# Fitting an antibody to a charged and hydrophobic site on thioredoxin

This site on Diorhovirus thioredoxin posed a mixed chemical problem. Acidic and basic side chains lay among hydrophobic ones, spread over helices, strands and loops. A binder had to cover nonpolar surface without stripping water from charges it could not pair.

The target sequence was: MTVALIRTKGCQGCNIMVDILMQVVKAYAGSSGISFLIFDKTDVPNVILQYLGIKDFPTLVITSFERIVFDEEVVNCTLPKCKGDYFTILEGTQRYVDVTAAIEKYR

The starting antibody Fv was: VH: QVQLQESGGDLVKPGGSLRLSCAASGFTISDFTMNWVRQAPGKGLEWLSSIRPAGGTTNYADSVKGRFTISRDNAKNSLYLQMNSLRAEDTAVYYCARFTDIIVAGEGEAYWGQGTLVTVSS VL: QSALTQPPSASGSPGQSVTISCTGTSSDIGGYDSVSWYQQHPGKAPKLMIYEVKYRASGVPDRFSGSKSGNTASLTVSGLQAEDEADYFCSSEDEDYNWVFGGGTKLTVL

Backbone model:
Amino acid sequence: MTVALIRTKGCQGCNIMVDILMQVVKAYAGSSGISFLIFDKTDVPNVILQYLGIKDFPTLVITSFERIVFDEEVVNCTLPKCKGDYFTILEGTQRYVDVTAAIEKYR
Amino acid sequence: QVQLQESGGDLVKPGGSLRLSCAASGFTISDFTMNWVRQAPGKGLEWLSSIRPAGGTTNYADSVKGRFTISRDNAKNSLYLQMNSLRAEDTAVYYCARFTDIIVAGEGEAYWGQGTLVTVSS
Amino acid sequence: QSALTQPPSASGSPGQSVTISCTGTSSDIGGYDSVSWYQQHPGKAPKLMIYEVKYRASGVPDRFSGSKSGNTASLTVSGLQAEDEADYFCSSEDEDYNWVFGGGTKLTVL
Repeated sequence: MTVALIRTKGCQGCNIMVDILMQVVKAYAGSSGISFLIFDKTDVPNVILQYLGIKDFPTLVITSFERIVFDEEVVNCTLPKCKGDYFTILEGTQRYVDVTAAIEKYR
Repeated sequence: QVQLQESGGDLVKPGGSLRLSCAASGFTISDFTMNWVRQAPGKGLEWLSSIRPAGGTTNYADSVKGRFTISRDNAKNSLYLQMNSLRAEDTAVYYCARFTDIIVAGEGEAYWGQGTLVTVSS
Repeated sequence: QSALTQPPSASGSPGQSVTISCTGTSSDIGGYDSVSWYQQHPGKAPKLMIYEVKYRASGVPDRFSGSKSGNTASLTVSGLQAEDEADYFCSSEDEDYNWVFGGGTKLTVL
């Protein structure tokens, strides 16, 4: 499972979400199988942003993928795990409790 | 265990060229932004260039733009710096580094190689 | 792209606290929380101490702390020890995705 924050320069709330994500990481310390990552939007290909429907930042992406880089494999993936509700997209600044609730839905 | 190891530092005459290499182990280099940083003898650190994950966007400091080219070879898990039109002021120890700009959260780590010395002298 | 401004030197006695400043602009430190602090002993590669303004790197003792206000970041080293004598560099990413370093501060433990 991967929890990835996508941020950008000049974005309102991105710094708040970094701080919230760091608190979430601390709460899940000792949990196995969860990776927490921070990406800049320029690290995410536009085709991936379009595929996931991401238009605003910050955005939190929760997925079962172990990959720490979004690439064409995500868009071109034919496995069942690439379809349906494998991605949870939370746009905008989130509350700590909403982030943890979203993570727990995958467990 | 994450390791970075630079090589290719040498004595070169002004106007010459040199290619630096950085072998990465313990992580997949294409998953992270990779950087070149130099330090002239007795001086501070100077960021030179970065190459971002998948998509490969590159950035350069004004001091090296047009003369230096950052690249990577994902099959060899290696980073490169091609340096052309070398000048005496390019004399420095050159580091490859993975900064913390893609954070594995809770693991605040940065990784630097040991450095490789480039000397540009007549 | 301009270097970040640090004092060239700082000093303190064992057990005291020292604060090292790092001043940039609204286009780097002021606008982005990407400030890092590195410790460098002679002949060694830099070691990450603080990242994202205020978070300690793995294995760094809690006597190292970071903060920022406006365009100025600060590294505070409390309970100074002889091993803290080193050069300290700040860094930040700027609005154009370039990195910039400070000129360095030589910390002397008296």

Binder residues carry H: for the heavy chain or L: for the light chain, and target residues have no prefix. Numbering runs sequentially along each chain rather than by an antibody scheme. Each step was made on the best design so far, called the reference, and compared with it. All structures and outcomes here were computed predictions, and none was measured in a laboratory.

## Step 1: L:Tyr97Asp

L:Tyr97, in CDR-L3, lay against Lys9, Asp40 and Thr42 and hydrogen-bonded to Asp40. Replacing it with aspartate reduced predicted binding. The aspartate formed a salt bridge with Lys9 but gave up the ring's contacts. One charge pair probably could not repay the lost packing and hydrogen bond, so the tyrosine stayed.

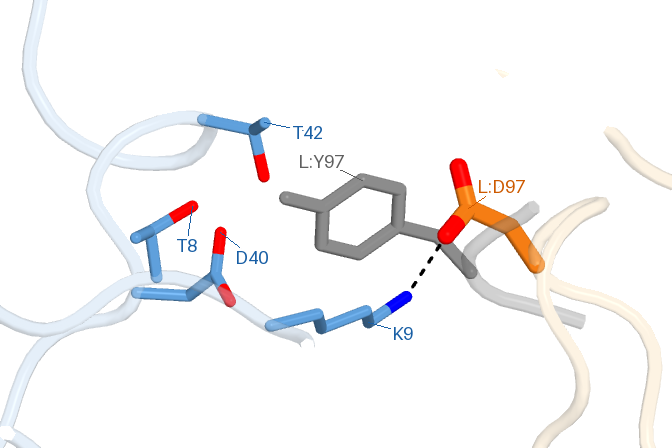
L:Tyr97Asp is shown with the old side chain in gray, the new one in orange, and target Thr8, Lys9, Asp40 and Thr42 in blue. The close-ups each come from a single predicted structure, whose polar contacts are dashed; a bond that most other predictions lack is treated as absent in the text.

## Step 2: L:Tyr51Asn and L:Tyr55Phe

Framework residue L:Tyr51 grazed Met22, while L:Tyr55 in CDR-L2 rested on Met22 and hydrogen-bonded to Asp19. With asparagine and phenylalanine in their respective places, predicted binding was greatly reduced, and both were discarded. No reliable pose emerged. Losing the first ring or the second residue's hydroxyl could have been responsible, but the effects could not be separated.

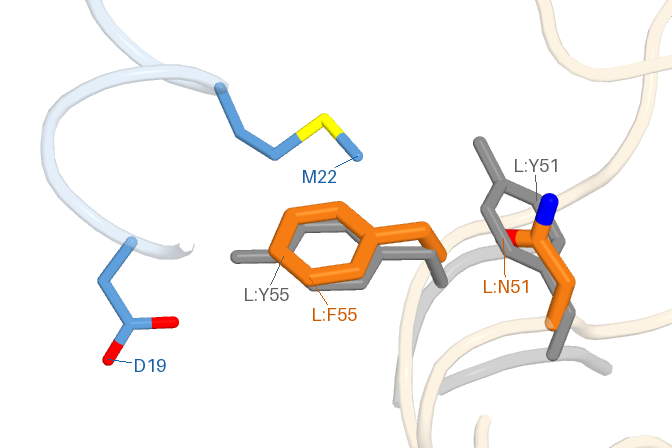
L:Tyr51Asn and L:Tyr55Phe are shown with target Asp19 and Met22.

## Step 3: H:Ile103Thr and L:Glu52Arg

H:Ile103 in CDR-H3, which brushed Phe36, became threonine, and L:Glu52 in CDR-L2, salt-bridged to Arg7, became arginine. The pair severely underperformed the reference in silico and was dropped. The complex could not be modelled with confidence. Repulsion between the new arginine and Arg7 was a plausible cause, although the smaller, more polar threonine may also have contributed.

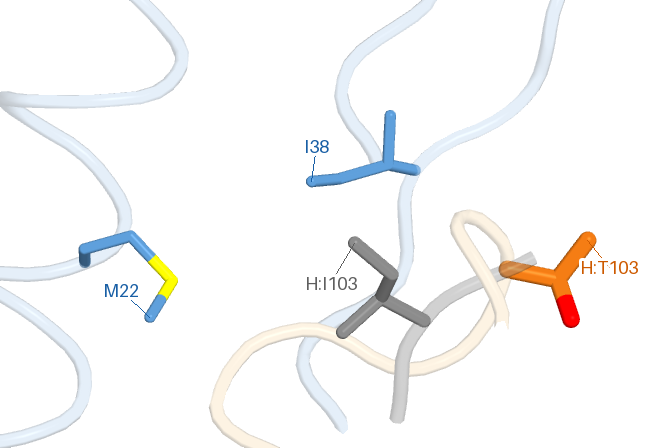
H:Ile103Thr is shown with target Met22 and Ile38.

## Step 4: L:Asp96Asn

L:Asp96 in CDR-L3 had no consistent contact with the target. Exchanging it for asparagine left predicted binding essentially unchanged, and the reference stood. The amide found no partner either, suggesting that this charge mattered little to the interface.

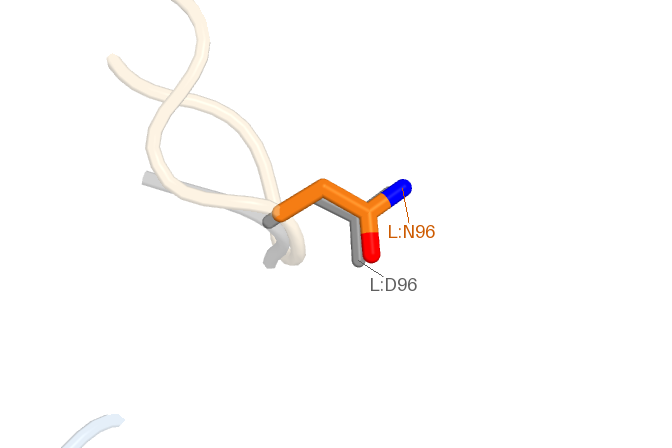
L:Asp96Asn is shown with no target residue near enough to draw.

## Step 5: L:Tyr51Asp

L:Tyr51, in light contact with Met22, was replaced on its own by aspartate. The modelled interface deteriorated, so the change was not kept. Aspartate made no lasting contact, probably because a short, charged side chain could neither reach nor complement the nonpolar methionine.

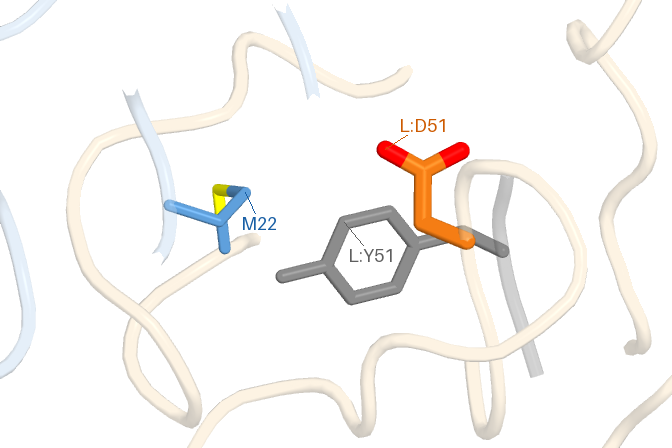
L:Tyr51Asp is shown with target Met22.

## Step 6: H:Gly106Ala and L:Tyr55Leu

Alanine replaced H:Gly106, a CDR-H3 residue that skimmed Val25, and leucine replaced L:Tyr55, the partner of Asp19 and Met22. The combination was computed to be strongly unfavorable and was rejected. It gave no trustworthy pose. As in step 2, the hydroxyl that bonded to Asp19 was gone, hinting that it mattered, but adding a methyl group at the glycine might also have disturbed CDR-H3.

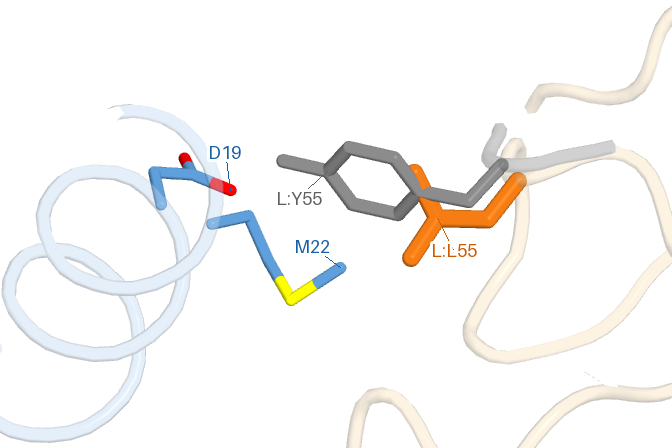
L:Tyr55Leu is shown with target Asp19 and Met22.

## Step 7: H:Ala54Tyr and L:Lys54Arg

H:Ala54 in CDR-H2, just touching Phe70, became tyrosine, while L:Lys54 in CDR-L2, salt-bridged to Asp19, became arginine. Predicted binding was about the same, and neither was retained. The tyrosine spread over Pro45, Val69, Phe70 and Asp71, and the arginine preserved the salt bridge, but L:Asp33 lost its packing against Asn15. Gains and losses may have cancelled.

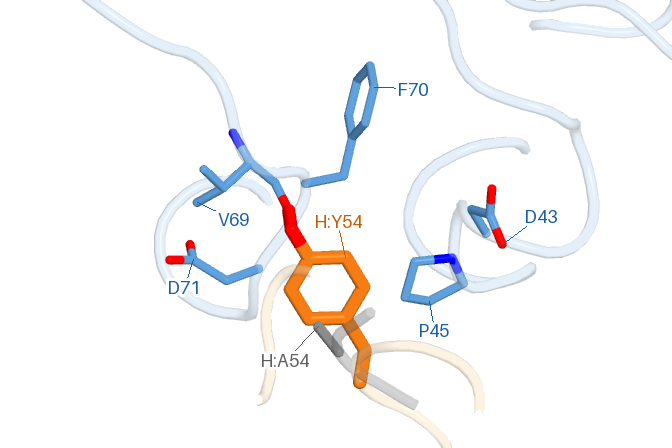
H:Ala54Tyr is shown with target Asp43, Pro45, Val69, Phe70 and Asp71.

## Step 8: H:Ala105Gly

H:Ala105 in CDR-H3 made glancing contact with Val25 and Phe36. Its glycine variant underperformed in silico and was set aside. The glycine grazed Ala29 and Ile34 instead, H:Ile102 settled against Met22, and L:Asp33 stopped packing against Asn15. These shifts suggested that alanine helped hold the loop in place, whereas flexible glycine let it move.

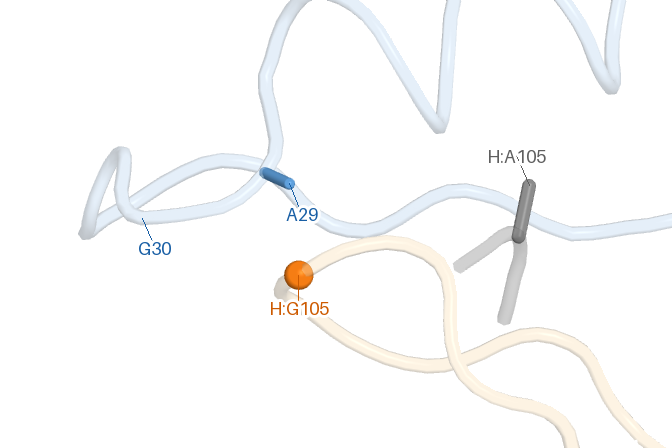
H:Ala105Gly is shown with target Ala29 and Gly30, the old binder superimposed on the new pose.

## Step 9: H:Ile102Trp

Tryptophan replaced H:Ile102, which sat in CDR-H3 at the fringe of Ile38 and Phe39. The change was computed to be roughly neutral, so isoleucine remained. The indole lay against Leu37 and Phe39, and L:Tyr32 gained contact with Gly10. The contacts did not explain why this extra packing brought no benefit.

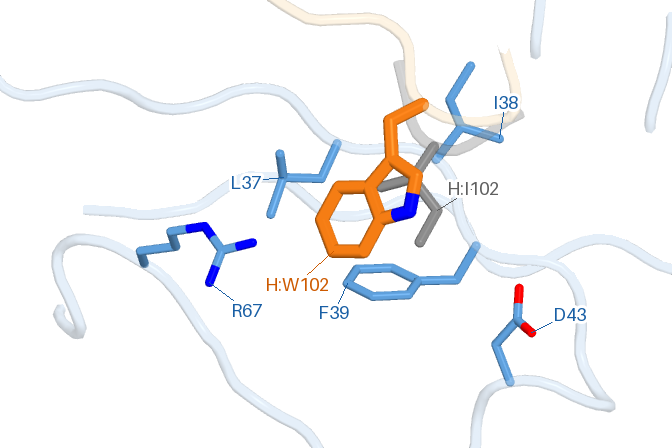
H:Ile102Trp is shown with target Leu37, Ile38, Phe39, Asp43 and Arg67.

## Step 10: H:Pro53Arg

H:Pro53 in CDR-H2 rested against Asp43. With arginine there, predicted binding improved, and this design became the reference. The arginine packed against Phe39 and Asp43 and hydrogen-bonded to the backbones of Asp43 and Val69. The gain probably came from its reach and its ability to donate hydrogen bonds to carbonyl oxygens, which proline cannot do.

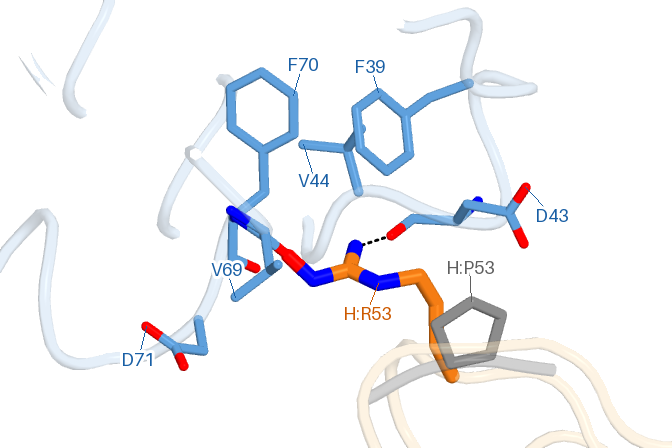
H:Pro53Arg is shown with target Phe39, Asp43, Val44, Val69, Phe70 and Asp71.

## Step 11: L:Tyr32Asp and L:Tyr51Phe

L:Tyr32 in CDR-L1, lying against Lys9, became aspartate, and L:Tyr51, at the edge of Met22, became phenylalanine. The pair outperformed the reference in silico, and both were carried forward. The aspartate formed a salt bridge with Lys9, while the phenylalanine packed more fully against Met22. Each plausibly suited its partner, acid against base and nonpolar ring against methionine, but neither could be credited alone.

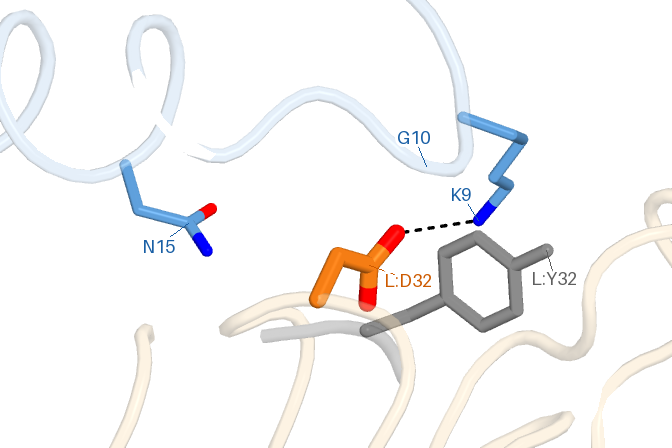
L:Tyr32Asp is shown with target Lys9, Gly10 and Asn15.

## Step 12: H:Ile103Gly

In the updated reference, H:Ile103 nestled against Met22 and Ile38. Cutting it back to glycine left predicted binding about unchanged, and isoleucine was kept. The glycine only brushed Phe36, Leu37 and Ile38, and H:Ala54 lost its packing against Asp43. The isoleucine's contacts therefore seemed dispensable, which pointed tentatively toward the charge reversal as the problem in step 3.

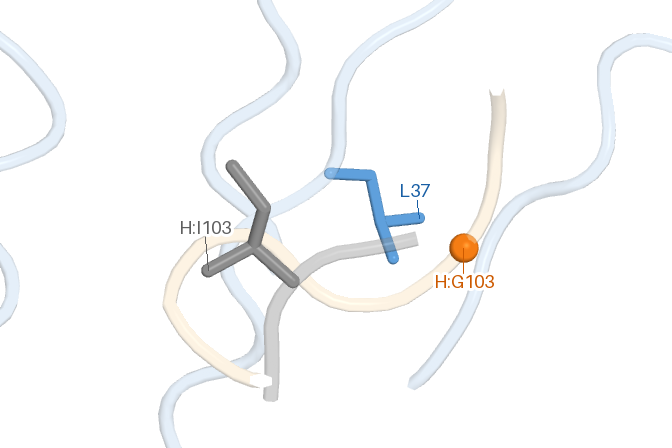
H:Ile103Gly is shown with target Leu37, the old binder superimposed on the new pose.

## Step 13: L:Gly31Leu

L:Gly31 in CDR-L1 scarcely reached Gly10. When leucine took its place, the modelled interface improved, giving a new reference. The leucine covered Lys9 and Gly10, L:Asp32 added packing against Lys9, and both H:Asp31 and H:Arg53 closed onto Val69. The larger side chain probably filled spare room beside the target loop and may have helped seat the heavy chain too.

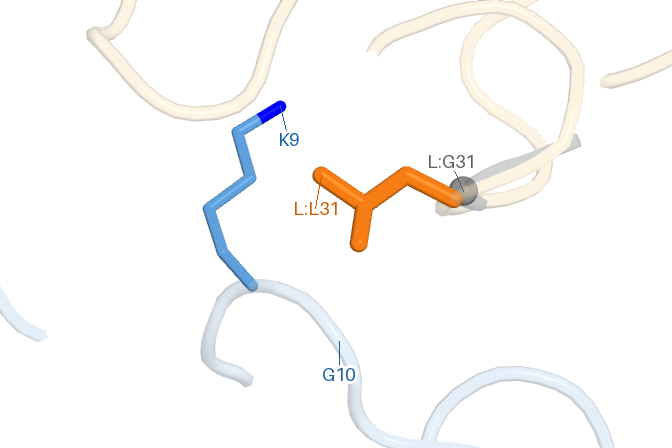
L:Gly31Leu is shown with target Lys9 and Gly10.

## Step 14: H:Ile102Glu

H:Ile102, by then resting on Leu37, was changed to glutamate. The variant roughly matched the reference in silico and was not adopted. Glutamate kept the Leu37 contact and formed a salt bridge with Arg67, while H:Arg53 gained a salt bridge with Asp43 and a hydrogen bond to the Ile38 backbone. However, H:Arg53 no longer packed against Val69, and L:Asp32 lost its Lys9 packing and a hydrogen bond to the Gly10 backbone. These losses, with the cost of desolvating a charge, may have offset the gains.

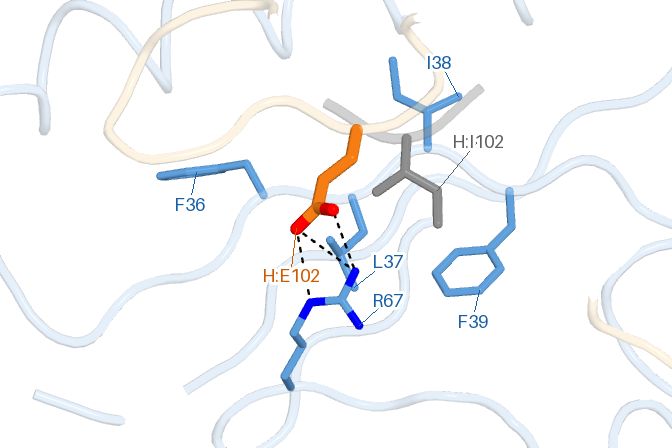
H:Ile102Glu is shown with target Phe36, Leu37, Ile38, Phe39 and Arg67.

## Step 15: L:Phe51Ile

Isoleucine replaced L:Phe51, which lay against Met22. This was computed to be unfavorable, so phenylalanine stayed. The isoleucine made no persistent target contact, and Lys9 lost both its packing with L:Asp32 and its backbone hydrogen bond with L:Asp94. Together with step 5, this suggested that the position needed the reach and flat face of an aromatic ring, beyond hydrophobicity alone.

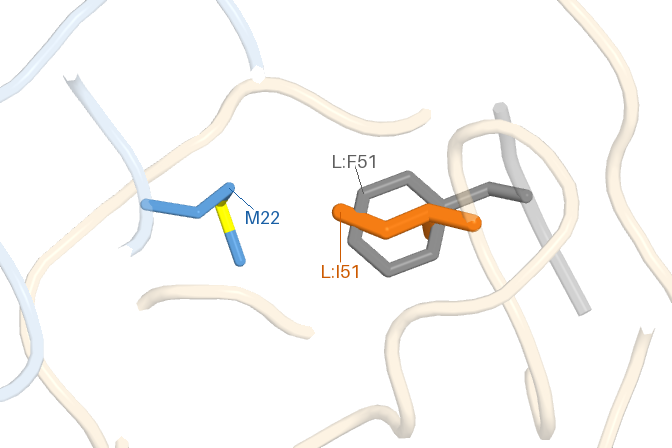
L:Phe51Ile is shown with target Met22.

## The resulting design and its lessons

The best design overall carried H:Pro53Arg, L:Gly31Leu, L:Tyr32Asp and L:Tyr51Phe. It far outperformed the starting antibody in silico, and its interface was predicted with confidence.

Its sequence was: VH: QVQLQESGGDLVKPGGSLRLSCAASGFTISDFTMNWVRQAPGKGLEWLSSIRRAGGTTNYADSVKGRFTISRDNAKNSLYLQMNSLRAEDTAVYYCARFTDIIVAGEGEAYWGQGTLVTVSS VL: QSALTQPPSASGSPGQSVTISCTGTSSDIGLDDSVSWYQQHPGKAPKLMIFEVKYRASGVPDRFSGSKSGNTASLTVSGLQAEDEADYFCSSEDEDYNWVFGGGTKLTVL

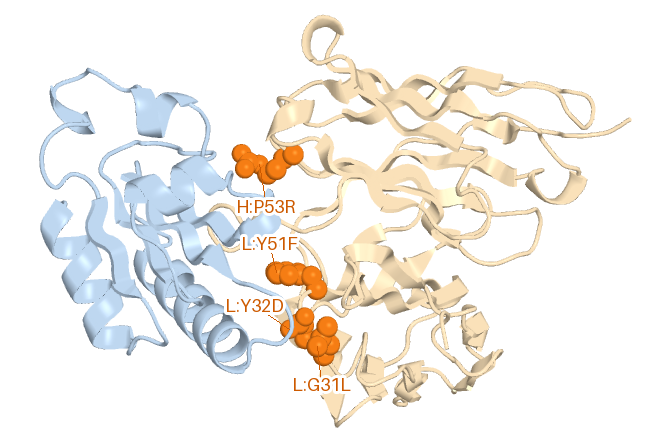
The whole complex is shown with the target in pale blue, the binder in pale orange, and side chains that differ from the start as orange spheres.

The predictions favored surrounding Lys9 with both charge and packing: acids at L:Asp32 and L:Glu93, nonpolar bulk at L:Leu31, and the ring of L:Tyr97, which also hydrogen-bonded to Asp40. Against Met22 they favored the aromatic rings of L:Phe51 and L:Tyr55, with L:Tyr55 and L:Lys54 engaging Asp19. In the heavy chain they favored a long hydrogen-bond donor, H:Arg53, reaching the target backbone at Asp43 and Val69. Its neighbor H:Arg52 engaged Thr42 and Asp43 but was never varied.

The predictions argued against aspartate in place of L:Tyr97, a nonaromatic residue in place of L:Phe51, and glycine in place of H:Ala105. They also favored preserving L:Tyr55 and the acid at L:Glu52 opposite Arg7, although that evidence came only from paired replacements. Extra bulk or charge at H:Ile102 was tolerated without predicted benefit, so added contacts alone were a poor guide to what this target preferred.